# Side-chain replacements in a nanobody against a STAS domain-containing protein

The target was a STAS domain-containing protein from Beijerinckiaceae.

Target sequence: MGETQGNTAPSNRAQEPRRARIVELPAALDLKAAAPLVAELLACRGDELLVDASRVERLGGQCLQALMSAAMTWKADELPLAIVDASQDFIDGLRRFGVALEDLTDRDFTK

Starting nanobody, numbered sequentially along the chain: QVQLQESGGGLVQAGGSLRLSCAASGTDFIIIMMGWYRQAPGKEREFVAAIMSGGSTDYADSVKGRFTISRDNAKNTVYLQMNSLKPEDTAVYYCAVIVRRAGSPYVYIYWGQGTQVTVSS

A model of the two together, with the target as the first chain:
């Protein structure tokens, strides 16, 4: 095959497109949200994952640790994980902890 | 089912401009992300630019300041304005979209068939 491990154009036989799970983060990613977040992320293990951060208003250290651990887990599993539609409060939260969005998201998710 | 139609590729002299378009059509979908990727002969496909449904954008370092991604939500169309083109930009450019259907825990990734961009020196 002259292509990389990436995609080819979909076949004209209308095969099922590549799919991923999506998880919508709650507005408050505080200490109490950490265990439910870990459980939800683990339930998606084995699938490609999009994390929708559009509703996030607060980001605590425990939830950030959970997200960073998920990014490492998905990388070790050789499956993509991406953060999409990150709110400004999420971005500002990452900055306060010295974390770049690039540390959490696979820019090449669709590849 | 979602179908993607790319257009706007072609041959252009270095320093010139091209505008790529990708229209998504179909029913019962919400676009999460639209983006452009490119593949030069003998190289892996690489990220060029993406625009999220909320309007935020991201660009590869090699195209920042020269390329601009935009979208028309009414038409479900993404555009890539490519200025100051260099021979190194020569590649097949692929449109990609990520869509969601209401109530589904899944999203779906669709690719266009690609459009050739050739920049002559």
């Amino acid at each position: 095959m002259g292509e990389t491990q990436g995609n080819t154009a979909p076949s004209n036989r209308a095969q099922e497109p590549r799919r991923a799970r999506i998880v919508e983060l709650p507005a408050a990613l505080d200490l109490k949200a950490a265990a439910p977040l870990v459980a939800e992320l683990l339930a998606c293990r084995g699938d490609e994952l999009l994390v929708d951060a559009s509703r996030v208003e607060r980001l605590g250290g425990q939830c950030l640790q959970a997200l960073m651990s998920a990014a490492m887990t998905w990388k070790a599993d050789e499956l993509p994980l991406a953060i999409v539609d990150a709110s400004q409060d999420f971005i500002d939260g990452l900055r306060r902890f010295g974390v770049a969005l690039e540390d959490l998201t696979d820019r090449d998710f669709t590849k | 089912q979602v179908q993607l139609q790319e257009s706007g590729g072609g041959l252009v002299q270095a320093g010139g401009s091209l505008r790529l378009s990708c229209a998504a059509s179909g029913t019962d979908f919400i676009i999460i992300m639209m983006g452009w990727y490119r593949q030069a002969p003998g190289k892996e496909r690489e990220f060029v630019a993406a625009i999220m449904s909320g309007g935020s954008t991201d660009y590869a370092d090699s195209v920042k300041g020269r390329f601009t991604i935009s979208r028309d939500n009414a038409k479900n169309t993404v555009y890539l304005q490519m200025n100051s083109l260099k021979p190194e930009d020569t590649a097949v450019y692929y449109c990609a979209v990520i869509v969601r259907r209401a109530g589904s825990p899944y999203v779906y990734i669709y690719w266009g068939q690609g459009t050739q961009v050739t920049v002559s020196s």

All structures and binding outcomes described here came from a model, and none was measured.

## 1. Mutant Y106E

Once Y106E was introduced, the nanobody became a weaker binder in the prediction. Its CDR3 residue Tyr106 had lain against the target's Arg19 and Arg21. Glutamate formed a salt bridge with Arg19 but no longer reached Arg21, and the binder's Arg45 lost its backbone hydrogen bond to the target's Lys111. An aromatic ring spanning the arginines was probably worth more than the ion pair. The starting design remained the template.

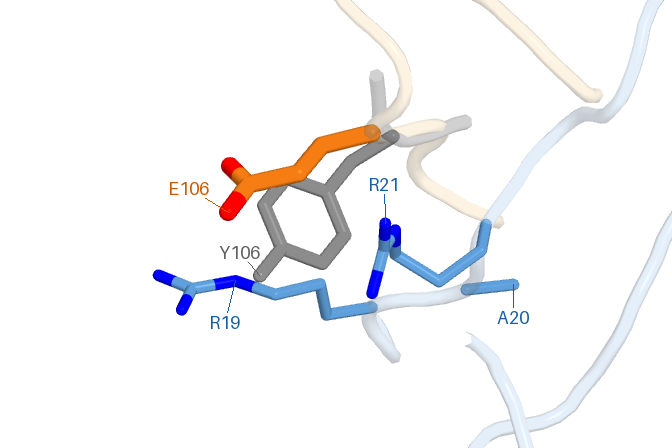
Y106E beside the target's Arg19 and Arg21, with the old side chain gray, the new one orange and target residues blue. The close-ups each come from a single predicted structure, whose polar contacts are dashed; the description keeps to bonds found in a majority of the models.

## 2. Mutant I98T

Carrying I98T, the binder was predicted to bind better than the template. Ile98 in CDR3 had rested against the target's Leu50, Phe109 and Thr110, whereas threonine only grazed Leu50 and Thr110. The binder's Met33 now reached Leu50, although its Arg45 and Ile109 lost contacts with the target's C-terminus. The smaller side chain may have made room for the methionine. This mutant became the template.

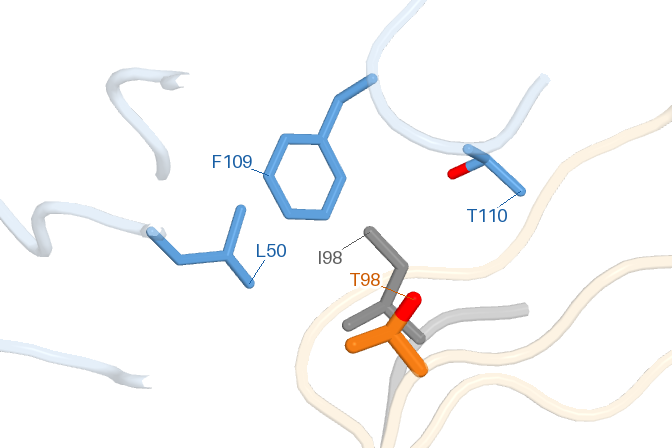
I98T with the target's Leu50, Phe109 and Thr110.

## 3. Mutant I109V

I109V was computed to be unfavorable for binding and was dropped. Like isoleucine, valine at this CDR3 position lay against the target's Arg18 and paired with its backbone. The binder's Pro105 slipped off the target's Arg21, but the contacts offered no clear explanation for the cost.

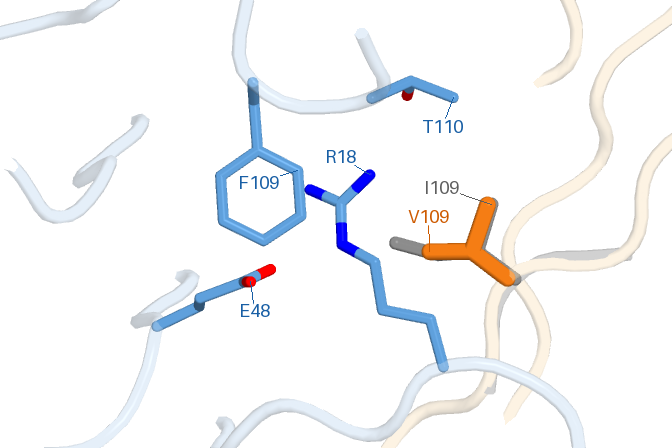
I109V near the target's Arg18, Phe109 and Thr110.

## 4. Mutant P105A

When P105A was made, predicted recognition of the target continued essentially unaltered. Alanine gave up the contact between this CDR3 proline and the target's Arg21 but kept the main-chain hydrogen bond to Ile22. The backbone therefore seemed to matter more than the ring. The template stayed as it was.

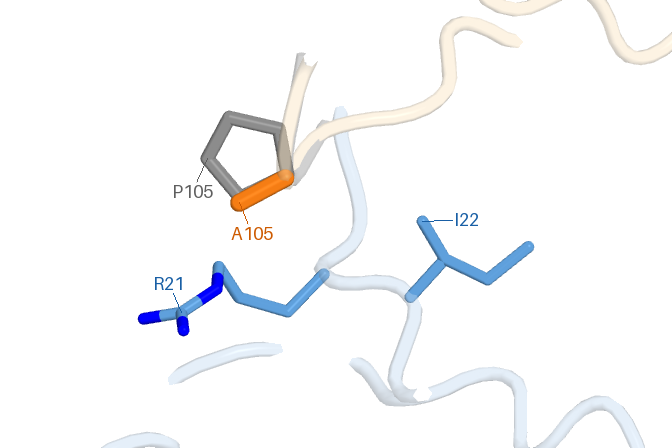
P105A alongside the target's Arg21 and Ile22.

## 5. Mutant Y106R

Incorporating Y106R sharply reduced the predicted affinity. Arginine still lay along the target's Arg19 and Arg21 and added a salt bridge to Asp47, while the binder's Ile32, Val107 and Ile109 gained contacts. However, it brought a positive charge close to the target's arginines, and repulsion probably outweighed those gains. Neither charge had matched the neutral ring, so Tyr106 was retained.

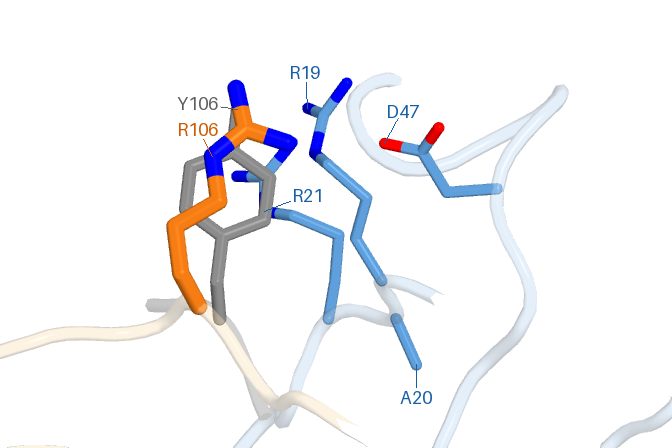
Y106R among the target's Arg19, Arg21 and Asp47.

## 6. Mutant G54N+D58G+A96Y

With G54N+D58G+A96Y, the modelled binder held the target less firmly. In CDR2, Asn54 kept glycine's backbone hydrogen bond to the target's Asp85 and also leaned against that residue, while Gly58 gave up the salt bridge to the target's Arg107. In CDR3, Tyr96 made fuller contact with the target's Thr110 than alanine had. Elsewhere, the binder's Tyr37 gained hydrogen bonds to the target's C-terminal backbone, and its Ile32 took over from Met33 against Leu50.

The lost salt bridge was a plausible cause, but this mutant could not separate the replacements. It was set aside.

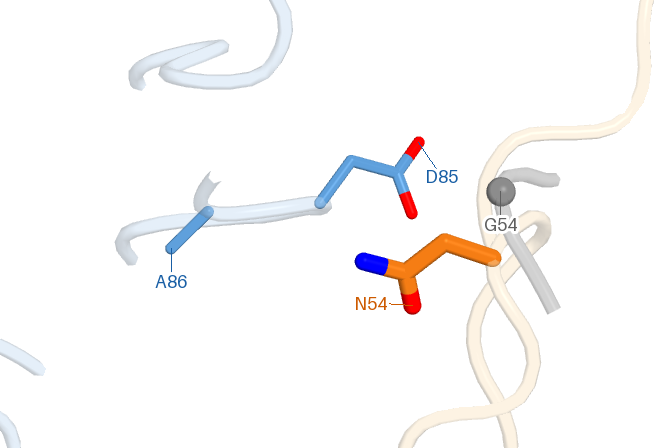
The G54N replacement beside the target's Asp85 and Ala86.

## 7. Mutant S104T

Once S104T was introduced, the nanobody was predicted to be neither a tighter nor a weaker binder. Ser104 in CDR3 had only brushed the target's Ile22, and threonine made no persistent contact, so little seemed to be at stake. Serine was kept.

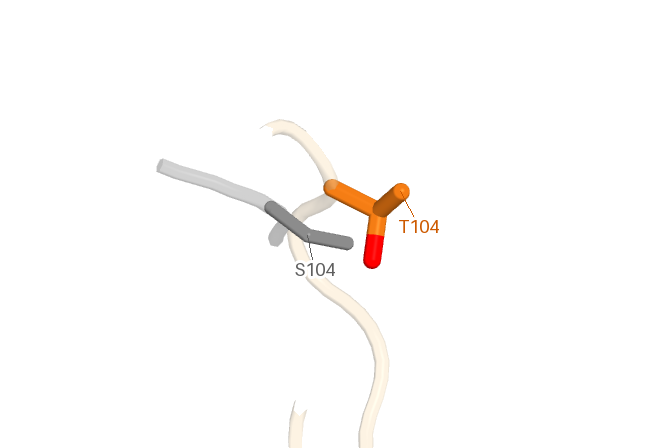
S104T, with no target residue near enough to be drawn.

## 8. Mutant M52R

Carrying M52R, the binder was severely impaired in predicted binding relative to the template. Met52 in CDR2 had fitted against the target's Val84 and Asp85. Arginine left that site and made only glancing contact with the target's Ile83, Asp106 and Arg107, and the binder's Met33 came off Leu50. Despite the acidic residues nearby, no salt bridge formed, which suggested that the site needed a nonpolar cover for Val84. Methionine stayed.

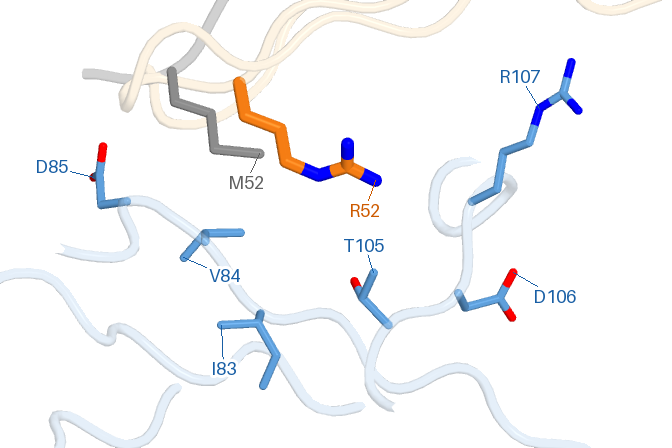
M52R with the target's Ile83, Val84, Asp85, Asp106 and Arg107.

## 9. Mutant G54N

G54N on its own was favorable for binding in the model. Asparagine preserved the backbone hydrogen bond to the target's Asp85, nestled against that residue and added hydrogen bonds to the main chain of Asp85 and Ala86. Its amide appeared well suited to the exposed peptide groups of this loop, and the binder's Pro105 lost contact with Arg21 without cancelling the gain.

The setback in mutant 6 thus probably came from D58G, A96Y or the combination. This mutant became the template.

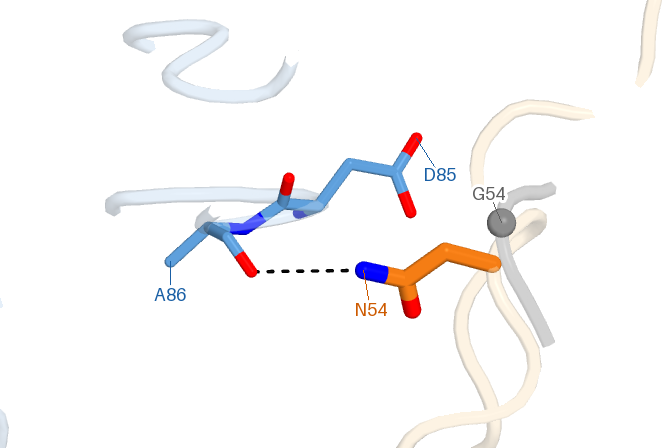
G54N at the target loop containing Asp85 and Ala86.

## 10. Mutant N54G+D58V+V107A

When N54G+D58V+V107A was made, predicted recognition of the target deteriorated. Gly54 surrendered the asparagine's added contacts, and Val58 touched the target's Arg107 without being able to form a salt bridge. In CDR3, Ala107 kept the main-chain pairing with the target's Ala20 and the contact with Ile22, but lost valine's packing against Ala20 and Leu50.

New contacts from the binder's Tyr37, Phe47 and Tyr59 did not compensate. Undoing G54N presumably contributed, though the share of the other replacements was unresolved. The template was unchanged.

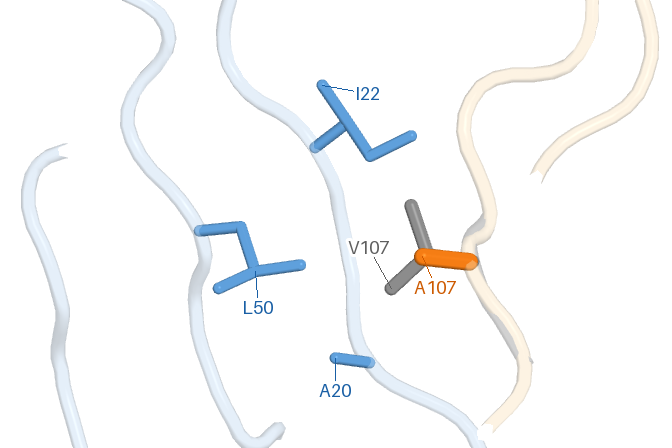
The V107A replacement facing the target's Ala20, Ile22 and Leu50.

## 11. Mutant D58T+Y106S+Y110H

Incorporating D58T+Y106S+Y110H greatly lowered the computed affinity. Thr58 lost the salt bridge to the target's Arg107, and Ser106 offered a hydrogen bond to Arg19 in place of the ring that had covered Arg19 and Arg21. His110 in CDR3 stayed against the target's Pro17, as tyrosine had, while the binder's Met33 left Leu50. The result fitted the earlier preference for Tyr106, although no single replacement could be blamed. None was carried forward.

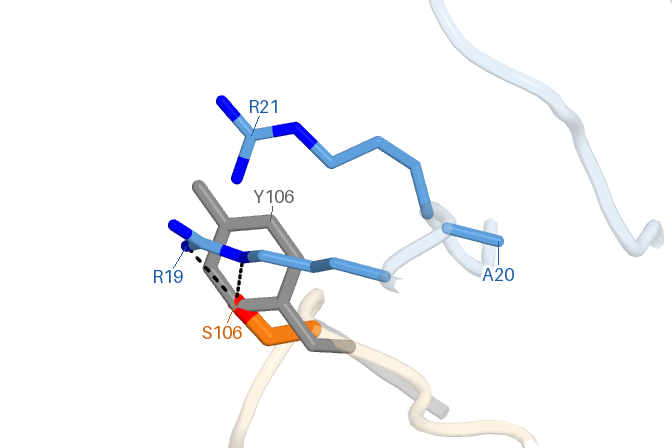
The Y106S replacement beside the target's Arg19 and Arg21.

## 12. Mutant S53G

With S53G, the binder was predicted to hold the target about as firmly as before. Ser53 in CDR2 had hydrogen-bonded to the target's Asp85 through both backbone and side chain. Glycine kept only the backbone bond, and the binder's Ile32 lost contact with Val84. The hydroxyl appeared dispensable, but without a gain the template kept serine.

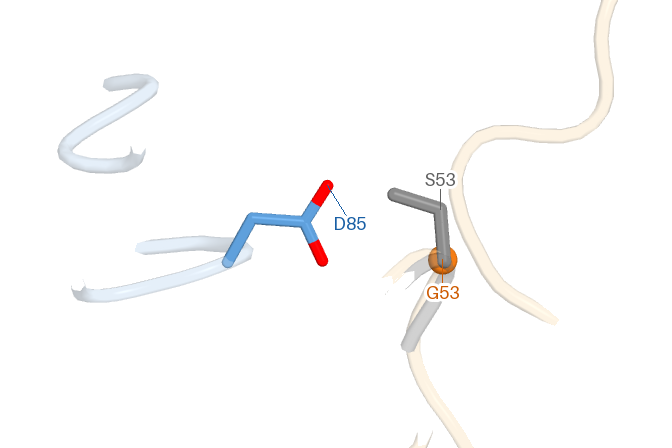
S53G next to the target's Asp85.

## 13. Mutant T98P

Once T98P was introduced, the nanobody became a weaker binder in the model. Proline sat against the target's Thr110 but lost threonine's light touch on Leu50, and the binder's Met33 also left Leu50. Like the original isoleucine, then, proline lacked the Met33 contact seen with threonine. It may also have disturbed the base of CDR3 by removing a backbone NH. Thr98 was retained.

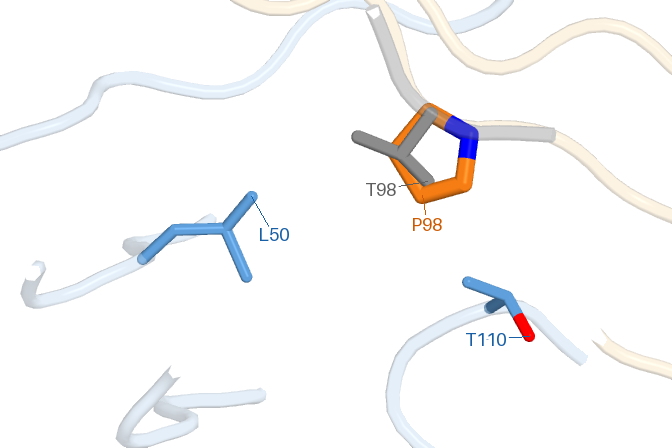
T98P with the target's Leu50 and Thr110.

## 14. Mutant V107P

Carrying V107P, the binder fell far below the template in predicted binding and adopted a different pose. Its Val107 had paired with the backbone of the target's Ala20 and fitted against Ala20, Ile22 and Leu50. Proline ended up at the target's Met68, Val99 and Asp103 instead. Lacking an amide hydrogen, it probably could not sustain the pairing between CDR3 and the target's strand. The replacement was discarded.

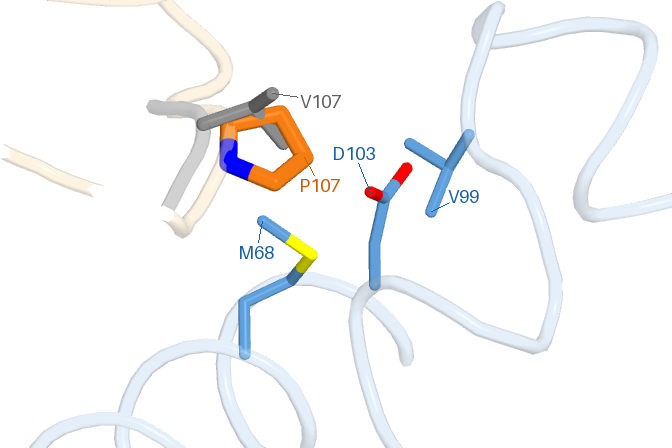
V107P near the target's Met68, Val99 and Asp103, with the old binder laid onto the new pose.

## 15. Mutant S53D

S53D was strongly unfavorable for predicted binding. Aspartate kept the backbone hydrogen bond to the target's Asp85 but put a carboxylate beside that acidic side chain, and the binder's Met33 lost Leu50. Since glycine had been tolerated here, charge repulsion was a likelier cause than the missing hydroxyl. The template kept Ser53.

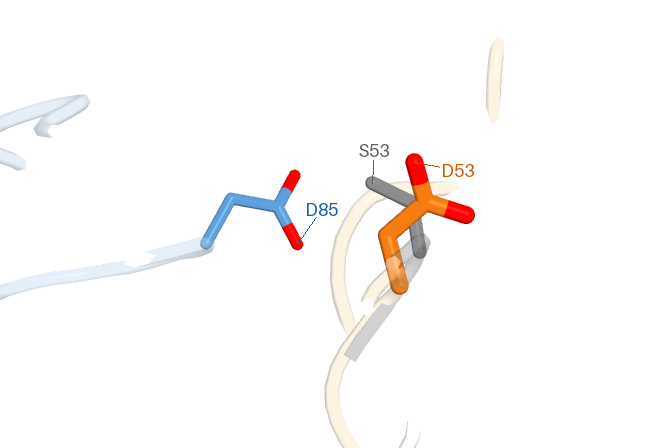
S53D beside the target's Asp85.

## 16. Mutant A102G

When A102G was made, recognition of the target stayed much the same in the prediction. Neither alanine nor glycine at this CDR3 position made lasting contact with the target, consistent with the lack of effect. The template did not change.

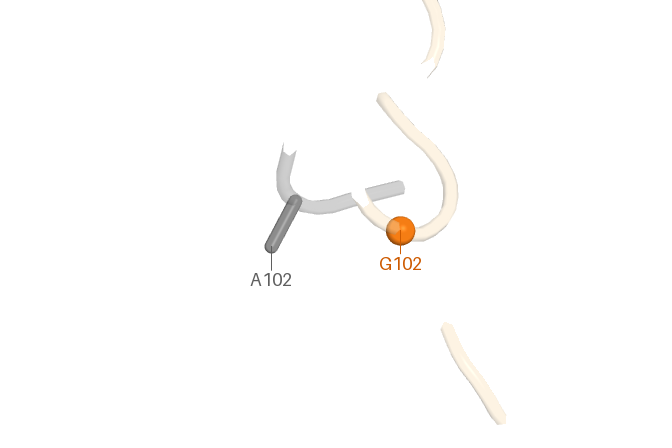
A102G, with no target residue within drawing range.

## 17. Mutant I30S+A102G+Y108E

Incorporating I30S+A102G+Y108E boosted the predicted affinity. Positions 30 in CDR1 and 102 in CDR3 had no stable contact with the target before or after. In CDR3, Glu108 kept tyrosine's contact with the target's Pro17 but lost the one with Arg19.

The contacts did not explain the gain. A negative charge near the target's arginine-rich strand might have helped, though Glu108 formed no salt bridge. A102G alone had been neutral, which pointed to I30S, Y108E or a joint effect. All three replacements entered the template.

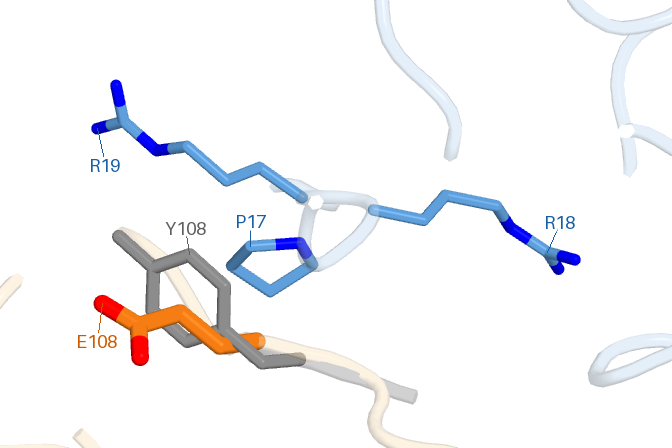
The Y108E replacement near the target's Pro17, Arg18 and Arg19.

## 18. Mutant V107P

With V107P on the updated template, the modelled binder held the target far less firmly. Valine's backbone pairing with the target's Ala20 and its packing against Ala20, Ile22 and Leu50 vanished, and the pose again shifted to put proline by Met68, Val99 and Asp103. The repeat supported the inference that this position anchored CDR3. Valine stayed.

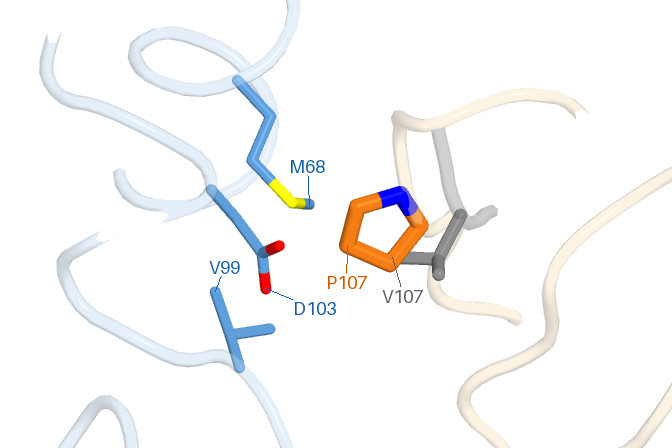
V107P by the target's Met68, Val99 and Asp103, with the old binder superimposed on the new pose.

## The resulting design and what the target wants

The best design was mutant 17, which carried I30S+G54N+I98T+A102G+Y108E. It was predicted to bind far better than the starting nanobody, and its interface was modelled with confidence.

Final sequence: QVQLQESGGGLVQAGGSLRLSCAASGTDFSIIMMGWYRQAPGKEREFVAAIMSNGSTDYADSVKGRFTISRDNAKNTVYLQMNSLKPEDTAVYYCAVTVRRGGSPYVEIYWGQGTQVTVSS

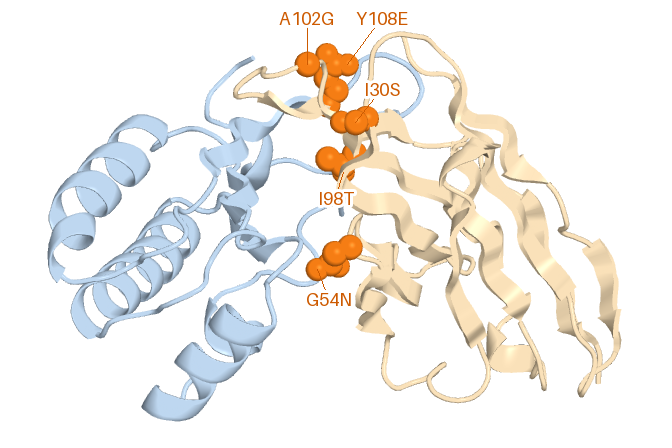
The whole final complex, with the target pale blue, the binder pale orange and the side chains that differ from the start as orange spheres.

Along the target's strand, the predictions favored a CDR3 whose Pro105, Val107 and Ile109 paired through their backbones with Ile22, Ala20 and Arg18, respectively. They favored nonpolar valine at binder position 107, isoleucine over valine at 109, and aromatic tyrosine at 106 across the target's Arg19 and Arg21. Threonine did best among the residues tried at 98, perhaps by letting the binder's Met33 reach Leu50.

In CDR2, they favored nonpolar Met52 against the target's Val84, a small uncharged residue at 53, and asparagine at 54 to hydrogen-bond with the backbone around Asp85. The binder's Asp58 seemed worth keeping opposite the target's Arg107, although it was never replaced alone. The framework residues Tyr37, Arg45, Phe47 and Trp111, which met the target's C-terminal stretch, went untested.

The predictions argued most strongly against like charges, namely arginine at binder position 106 and aspartate at 53, and against arginine at 52 and proline at 107. Glutamate at 106 and proline at 98 carried smaller penalties, while positions 102, 104 and 105 tolerated the small replacements tried.